The target here is a cupin domain-containing protein, and the binder is an 85-residue minibinder.

Target sequence (possibly one domain of the full protein): MTAADRRYVLGPDDGIGGARKFFGAPLRMLATGAETGDESTLFEQRLPHGFATPLHVHHIEDEAFYVLDGELDVVCGDARWEMGRGGFAFLPHSVPHSYRVRSASAVLLQFTQPSGFEEFADEMADVELTEGNLPRIAAAAHRAGYEVLGPAPFDS

Starting binder sequence: MSLRKRKILKIAYKFRVLMEEGGFDPAYIEYMRELEERIEENEDVDNEELIEAMEDIIEAYDGDDEDALKILEKLRELLEALRRL

Structure prediction before any mutation:
Amino acid sequence: MTAADRRYVLGPDDGIGGARKFFGAPLRMLATGAETGDESTLFEQRLPHGFATPLHVHHIEDEAFYVLDGELDVVCGDARWEMGRGGFAFLPHSVPHSYRVRSASAVLLQFTQPSGFEEFADEMADVELTEGNLPRIAAAAHRAGYEVLGPAPFDS
Amino acid sequence: MSLRKRKILKIAYKFRVLMEEGGFDPAYIEYMRELEERIEENEDVDNEELIEAMEDIIEAYDGDDEDALKILEKLRELLEALRRL
């Protein structure tokens, strides 16, 4: 297989593997380990107001995202930020982090290095992000190389 | 940490989680954890010891029910992914 054989283009509503969700929110998978030689996972996520990840850490994967639309609160280690359209966050492995959508909705372009987020995302596709589900979420996170440390660390 | 090293660590981590799910001998699980720590601590780690450990662990596993065979298939896939690095 040549390098040219790996090329593709996706339309604005298309994703690798078709329509997907993550914690019930729409997710477009743009590249997985299969496309990138296990180097990265790239995806677009459309999130509702108040969506918030648990406080968690990636033991191996760096994460980053670019805000295509909306406004977010972000924590990483002991630092906190507000960010909006055009902003970029780099969330290195081994540092606890979380984010929350403050606007009515948000659209994020996200990636991880190395790849593997796609497996966790598929496992969590229809799982509700609630305190009652935290043990189930934590077990899946552990299998992916992540660790849930507690609920989202935002007051409101 | 280099991207190649992180890819190796991710393979090793996933292998060890599968061993936990498959009820492997705790001594083997601890050996994999120790290898992961050494890899994490060293920039220029040759992955040959990890490959040999994974080969030995796969050969030693004698589960034969449907769940065991699924785990074994996944372990072999991880070994092949490591061999390509």

Everything below is computed: the complexes are model-generated, and the binding effects are predictions scored from those models, not measurements.

The starting design is the first current lead. Step one makes four substitutions in the binder's helix 1: leucine 9 to isoleucine, lysine 10 to arginine, lysine 14 to leucine, and glutamate 21 to asparagine. In the lead, Lys10 lies against the target's Ile60, pairs with its Glu61 and hydrogen-bonds to the backbone of Ser115. Lys14 forms a salt bridge with the target's Glu119, while Leu9 and Glu21 only graze Ile60 and Arg143. Here's what the set does to this binder: it lowers predicted affinity by a wide margin, so the lead stays put. The model can't place any of the four new side chains with confidence. One likely contributor is Leu14, which has no charge to offer Glu119, but the set can't be split into individual effects.

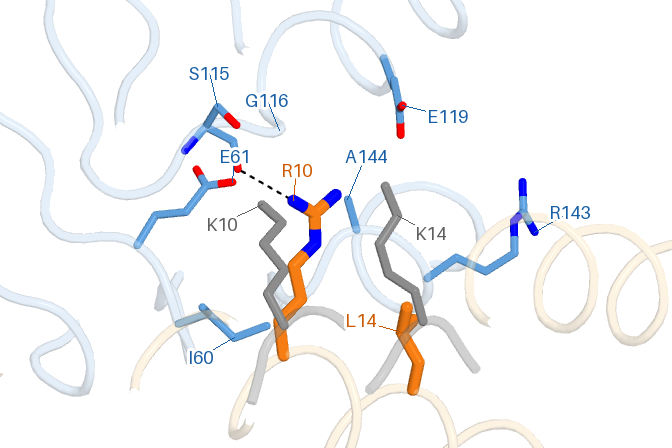
Close-up of lysine 10 to arginine and lysine 14 to leucine, old side chains gray, new ones orange, and target residues, including Ile60, Glu61 and Glu119, blue. Only one of the repeated predictions is pictured each time, with dashes for its possible hydrogen bonds; a bond that most other predictions lack is treated as absent in the text.

The next step also stays on helix 1: leucine 3 to phenylalanine, arginine 6 to aspartate, lysine 7 to isoleucine, and tyrosine 13 to phenylalanine. Leu3 sits against the target's Glu39 and Pro114. Arg6 covers Ile60 and Pro114, forms a salt bridge with Asp62 and hydrogen-bonds to the backbone of Gln113. Lys7 touches Asp38 and hydrogen-bonds to the backbone of Gly37. Tyr13 contacts Ile60, His142 and Gly145, with hydrogen bonds to His142 and its backbone. In terms of binding, this set is predicted to be a large step backward from the current lead, and it is dropped. None of the new contacts is modelled reliably. Asp6 probably hurts, since it would put a negative charge where Arg6 was paired with the target's negative Asp62.

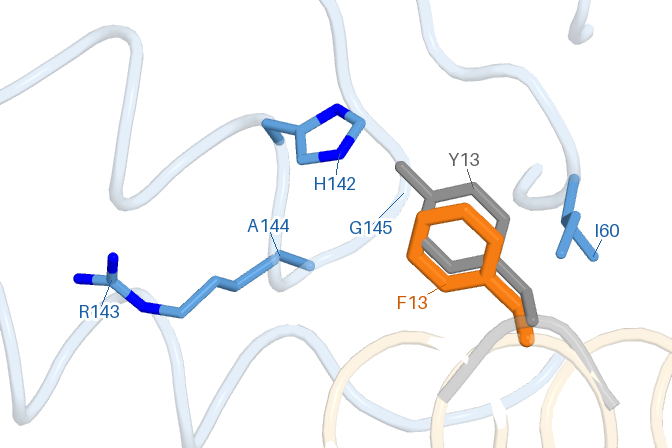
Close-up of tyrosine 13 to phenylalanine, with the target's Ile60, His142 and Gly145 among the residues drawn.

Now arginine 6 to lysine, lysine 7 to aspartate, lysine 10 to arginine, and valine 17 to phenylalanine. The first three positions have the contacts already described; Val17, further along the same helix, rests on the target's Arg143. Relative to the current lead, the four together are predicted to bind much worse, so nothing carries forward. Again there is no trustworthy placement to read. Two of these substitutions preserve positive charge, so the likelier problem is Asp7, a negative side chain next to the target's own Asp38. That remains an inference, because Phe17 changes at the same time.

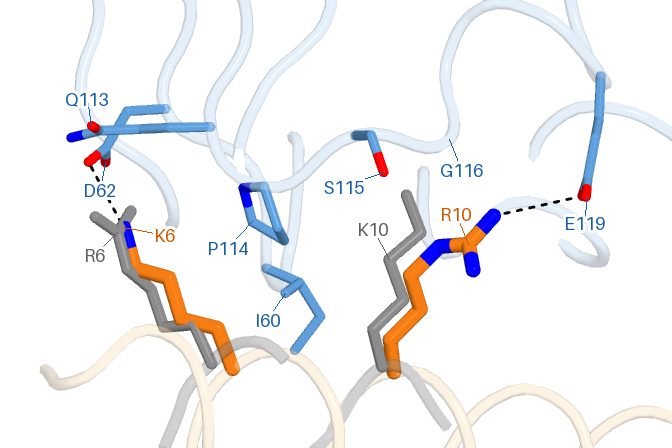
Close-up of arginine 6 to lysine and lysine 10 to arginine, with the target's Ile60, Asp62, Pro114 and Ser115 among the residues drawn.

A smaller step follows: arginine 6 to phenylalanine with lysine 10 to glutamine. In the lead these two residues supply neighboring salt bridges, Arg6 to the target's Asp62 and Lys10 to its Glu61. Binding call for the pair: predicted to be much weaker than the current lead, which therefore stays. This time the contacts are readable. Phe6 lies against Ile60, His93 and Pro114, and Gln10 keeps both its Ile60 contact and its hydrogen bond to the backbone of Ser115. What disappears is both salt bridges, along with Arg6's hydrogen bond to Gln113. The likely lesson is that greasy contact here doesn't make up for lost positive charge.

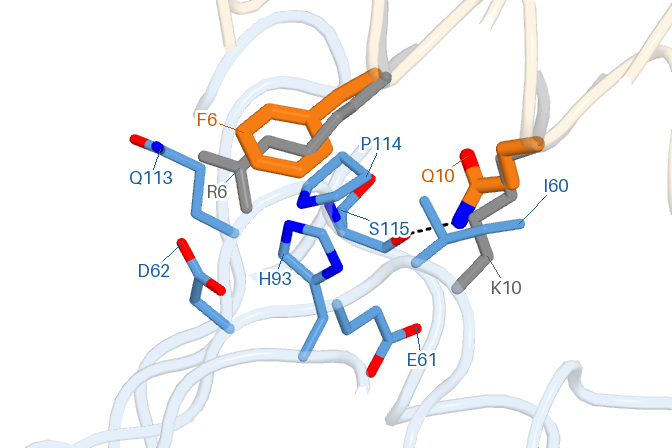
Close-up of arginine 6 to phenylalanine and lysine 10 to glutamine, with the target's Ile60, Glu61, Asp62, His93 and Pro114 among the residues drawn.

Next come lysine 7 to tyrosine, lysine 10 to alanine, lysine 14 to histidine, and glutamate 21 to glutamine. The three lysines face an acidic stretch of target: Lys7 touches Asp38, Lys10 pairs with Glu61, and Lys14 pairs with Glu119. Glu21 makes only a marginal contact with Arg143. Here's what the combination does to this binder: it sharply lowers predicted affinity, and the lead is unchanged. The new side chains have no dependable modelled positions. Removing lysine at three places that face acidic residues is a reasonable explanation, though not one that singles out any position.

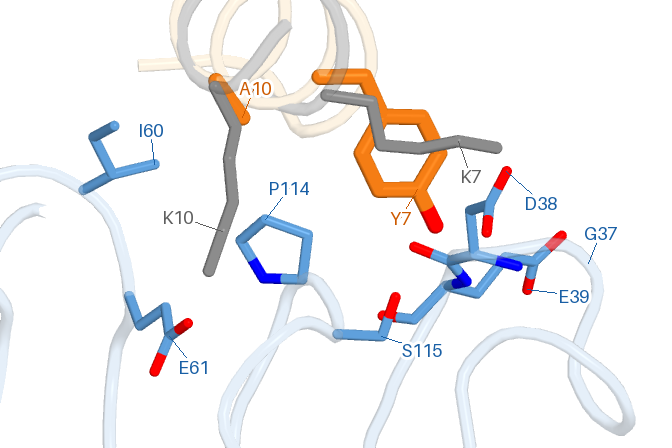
Close-up of lysine 7 to tyrosine and lysine 10 to alanine, with the target's Gly37, Asp38, Ile60 and Glu61 among the residues drawn.

Then a pair: lysine 7 to alanine and tyrosine 13 to serine. Lys7 provides the hydrogen bond to the backbone of Gly37 and the contact with Asp38; Tyr13 provides the Ile60, His142 and Gly145 contacts plus its hydrogen bonds at His142. In terms of binding, the pair is predicted to be a large step backward from the current lead, and isn't kept. The model gives no reliable contacts for Ala7 or Ser13. Both are much smaller than what they replace, so lost contact area is the probable cause.

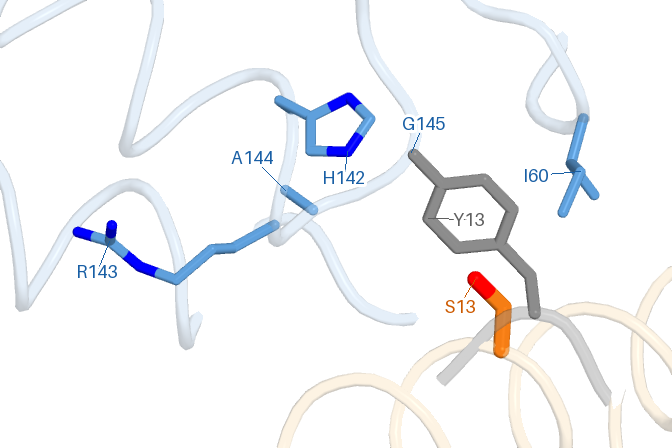
Close-up of tyrosine 13 to serine, with the target's Ile60, His142 and Gly145 among the residues drawn.

The same two positions change again, now as lysine 7 to threonine and tyrosine 13 to alanine, starting from the same contacts. Relative to the current lead, this version is also predicted to bind much worse, so the lead survives. Here the contacts can be read. Thr7 still touches the target's Asp38 but loses the hydrogen bond to Gly37, and Ala13 has no lasting contact with the target. Elsewhere, Lys10 picks up Pro114 while Leu3 lets go of Glu39. Alanine has neither the ring nor the hydroxyl of tyrosine, which likely accounts for the empty spot at 13.

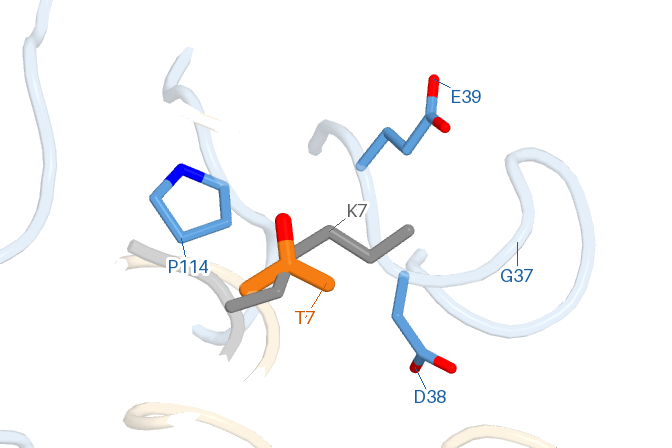
Close-up of lysine 7 to threonine, with the target's Gly37, Asp38, Glu39 and Pro114 drawn.

Arginine 6 to phenylalanine returns, this time with valine 17 to glutamine. Arg6 holds the salt bridge to the target's Asp62, and Val17 sits against Arg143. Binding call: predicted to be much weaker than the current lead, so neither substitution is adopted. Neither new residue gets a confident placement. As before, phenylalanine can't replace the charge that faces Asp62, which is the simplest inference, but Gln17 may contribute.

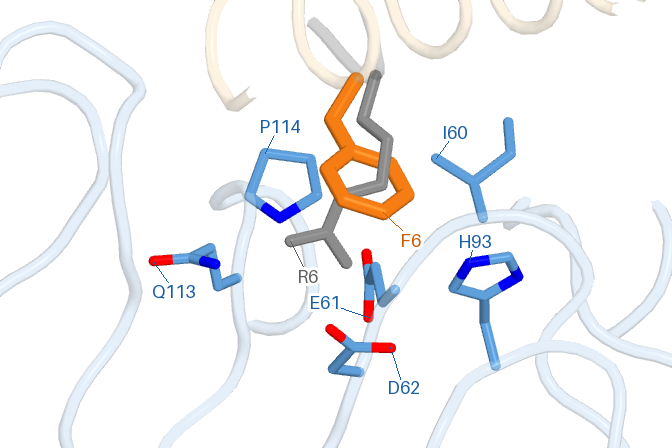
Close-up of arginine 6 to phenylalanine, with the target's Ile60, Asp62, His93 and Pro114 among the residues drawn.

Next, leucine 3 to aspartate and tyrosine 13 to alanine. Leu3 rests on the target's Glu39 and Pro114, near the start of the helix; Tyr13 has the Ile60, His142 and Gly145 contacts further along. Here's what the two do to this binder: they lower predicted affinity by a large amount, and the lead remains. No reliable contacts are modelled for either. Asp3 would bring a negative charge toward Glu39, and Ala13 removes an aromatic ring; either could be responsible.

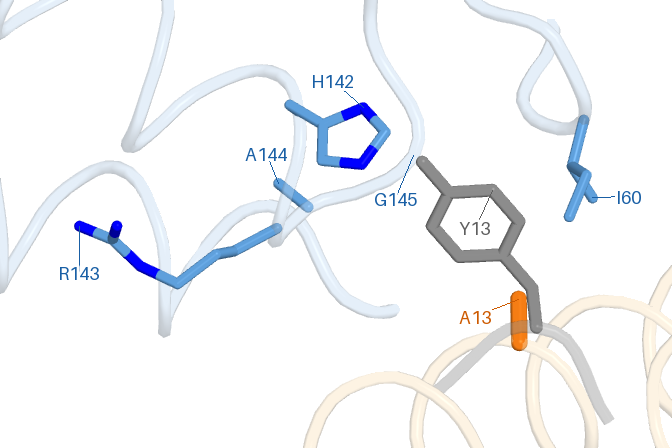
Close-up of tyrosine 13 to alanine, with the target's Ile60, His142 and Gly145 among the residues drawn.

Now arginine 6 to methionine and valine 17 to phenylalanine, at the positions facing the target's Asp62 and Arg143. In terms of binding, this pair is predicted to be a step backward from the current lead, clear but not among the large drops, and it is set aside. Met6 keeps only Pro114, giving up Ile60, the Asp62 salt bridge and the hydrogen bond to Gln113. Phe17 still touches Arg143, as valine did. The uncharged Met6 therefore looks like the more probable weak point.

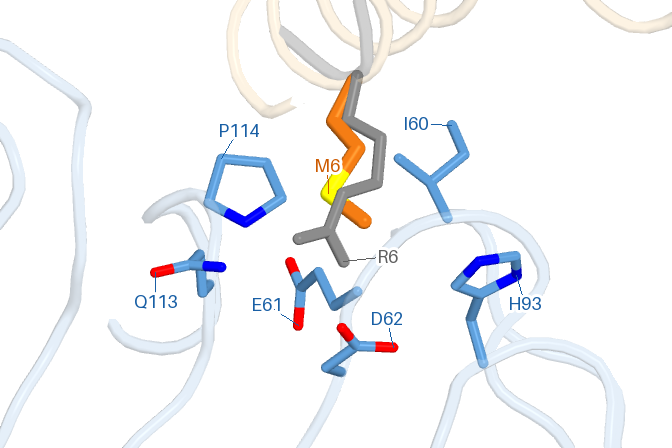
Close-up of arginine 6 to methionine, with the target's Ile60, Asp62, Gln113 and Pro114 among the residues drawn.

The next step pairs alanine 12 to leucine, in helix 1, with alanine 81 to lysine, in helix 4. Neither alanine has a steady contact with the target. Relative to the current lead, the pair is predicted to bind more tightly, so both substitutions carry forward into a new lead. Leu12 still doesn't touch the target, but Lys81 forms a salt bridge with the target's Asp38. Opposite charges meeting there may well explain the predicted gain, though Leu12's share is unknown.

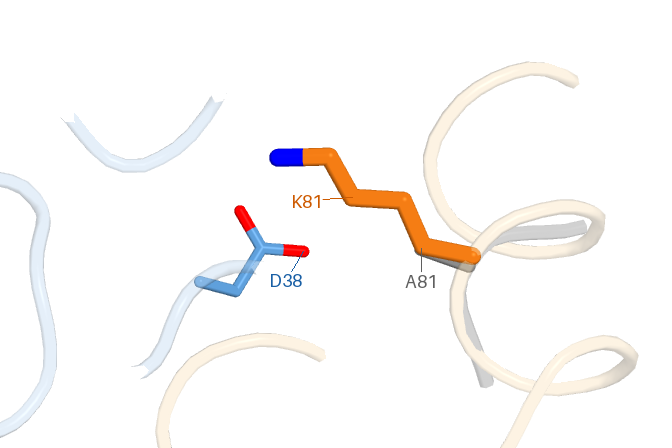
Close-up of alanine 81 to lysine, with the target's Asp38 drawn.

From that lead, four more: arginine 6 to lysine, lysine 7 to arginine, leucine 35 to asparagine, and glutamate 41 to lysine. In the new lead's model, Arg6 contacts Ile60, His93 and Pro114, pairs with Asp62, and hydrogen-bonds to the backbones of Ile60 and Gln113. Lys7 touches Asp38 and Glu39, pairs with Glu39 and hydrogen-bonds to the backbone of Gly37. Residues 35 and 41, in helix 2, are away from the target. Binding call: predicted to be stronger than the current lead, so all four are kept. Lys6 retains the Asp62 salt bridge, Ile60 and Pro114 but drops His93 and the hydrogen bonds. Arg7 reproduces every contact of Lys7, and Leu9 now rests on Ile60. Positive charge is preserved at 6 and 7, but these contacts don't really explain the predicted improvement.

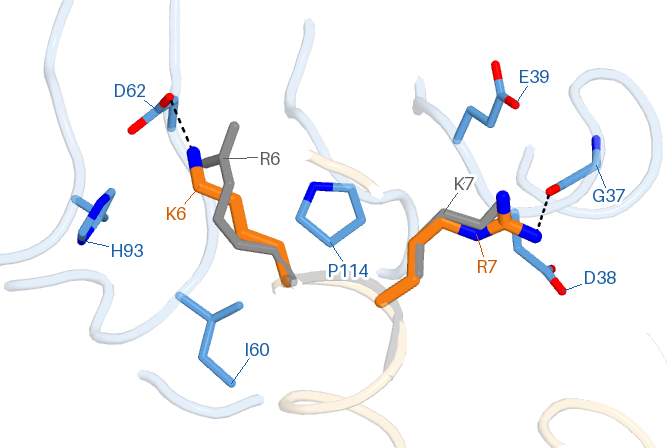
Close-up of arginine 6 to lysine and lysine 7 to arginine, with the target's Gly37, Asp38, Glu39, Ile60 and Asp62 among the residues drawn.

Against this newer lead come tyrosine 13 to glutamine and lysine 81 to tyrosine. Tyr13 still has its full set of contacts at Ile60, His142 and Gly145, and Lys81 both touches and pairs with Asp38. Here's what the pair does to this binder: it lowers predicted affinity severely, and the lead holds. Neither replacement is placed with confidence. Gln13 lacks an aromatic ring and Tyr81 lacks a positive charge, so both are plausible culprits.

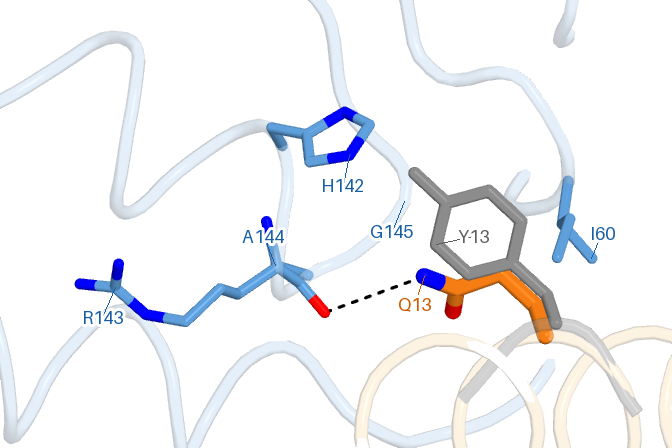
Close-up of tyrosine 13 to glutamine, with the target's Ile60, His142 and Gly145 among the residues drawn.

Next are arginine 7 to isoleucine, leucine 9 to aspartate, tyrosine 13 to arginine, and lysine 81 to arginine. Arg7 pairs with the target's Glu39, Leu9 rests on Ile60, and Tyr13 and Lys81 are as just described. In terms of binding, the set is predicted to be far behind the current lead, and is rejected. Ile7 still touches Asp38 and Glu39 but loses the salt bridge and the Gly37 hydrogen bond. Asp9 stays against Ile60, and Arg13 shifts to His59. There are gains as well: Arg81 pairs with Asp38 and Glu119, Glu21 with Arg143, and Lys10 touches Glu61. These evidently don't compensate, perhaps because tyrosine's aromatic contacts are gone.

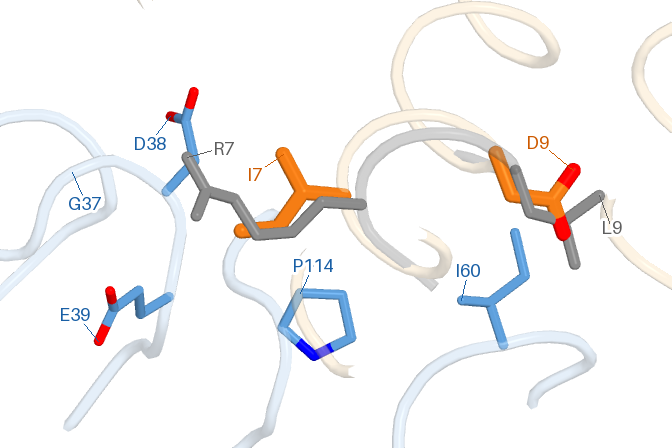
Close-up of arginine 7 to isoleucine and leucine 9 to aspartate, with the target's Gly37, Asp38, Glu39 and Ile60 among the residues drawn.

Then leucine 3 to glutamate, with aspartate 25 to serine in a loop that doesn't reach the target. Leu3 now lies against Glu39, Gln113 and Pro114. Relative to the current lead, the pair is predicted to bind much worse, so it goes no further. Glu3 has only faint contact with those same three residues, and Arg7 loses its contact with Asp38. A negative side chain beside the target's Glu39 is a likely source of trouble.

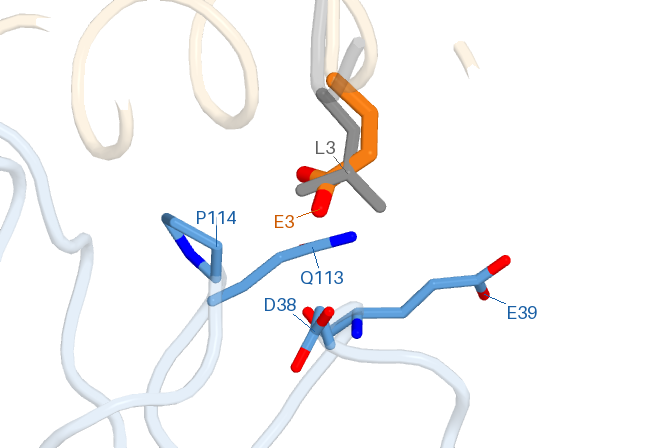
Close-up of leucine 3 to glutamate, with the target's Asp38, Glu39, Gln113 and Pro114 drawn.

Methionine 32 to phenylalanine, in helix 2, joins glutamate 43 to leucine, in a loop. Neither original residue touches the target. Binding call: predicted to be much weaker than the current lead, which is retained. The new residues don't touch the target either, while Lys10 gains Pro114 and Glu20 gains a hydrogen bond to His142. The contacts give no explanation for the drop.

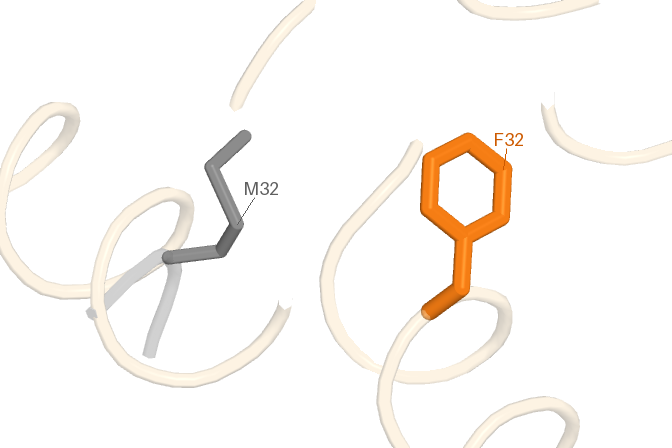
Close-up of methionine 32 to phenylalanine, the old binder laid onto the new pose, with no target residue close enough to be drawn.

That leaves the lead with Lys6, Arg7, Leu12, Asn35, Lys41 and Lys81 as the overall best, with a higher predicted affinity than the starting design.

Final binder sequence: MSLRKKRILKILYKFRVLMEEGGFDPAYIEYMRENEERIEKNEDVDNEELIEAMEDIIEAYDGDDEDALKILEKLRELLEKLRRL

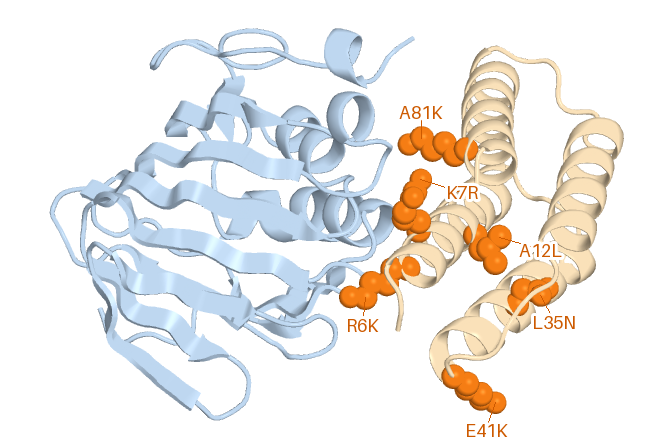
The whole final complex, target pale blue and binder pale orange, with the side chains that differ from the start as orange spheres.

So what does this target want? The predictions favor a helix 1 that presents positive charge to the target's acidic residues: Lys6 to Asp62, Arg7 to Glu39, Lys10 to Glu61 and Lys14 to Glu119, with Lys81 on helix 4 reaching Asp38. At 6 and 7, both lysine and arginine appear in leads. Uncharged or acidic replacements at 6, 7, 10 and 14 show up only in sets that lose. Arginine at 10 or 81 also appears only in losing sets, so charge alone may not be enough.

Between those charges, keep Tyr13: phenylalanine, serine, alanine, glutamine and arginine all come with large predicted losses, though always alongside other substitutions. Keep a modest greasy residue at 3, since phenylalanine, aspartate and glutamate all sit in losing sets, and keep Leu9 against Ile60 and Val17 against Arg143. Avoid acidic side chains near Asp38, Glu39 and Asp62. Finally, treat residues far from the target with care, because changing them can coincide with a large predicted drop that the contacts don't explain.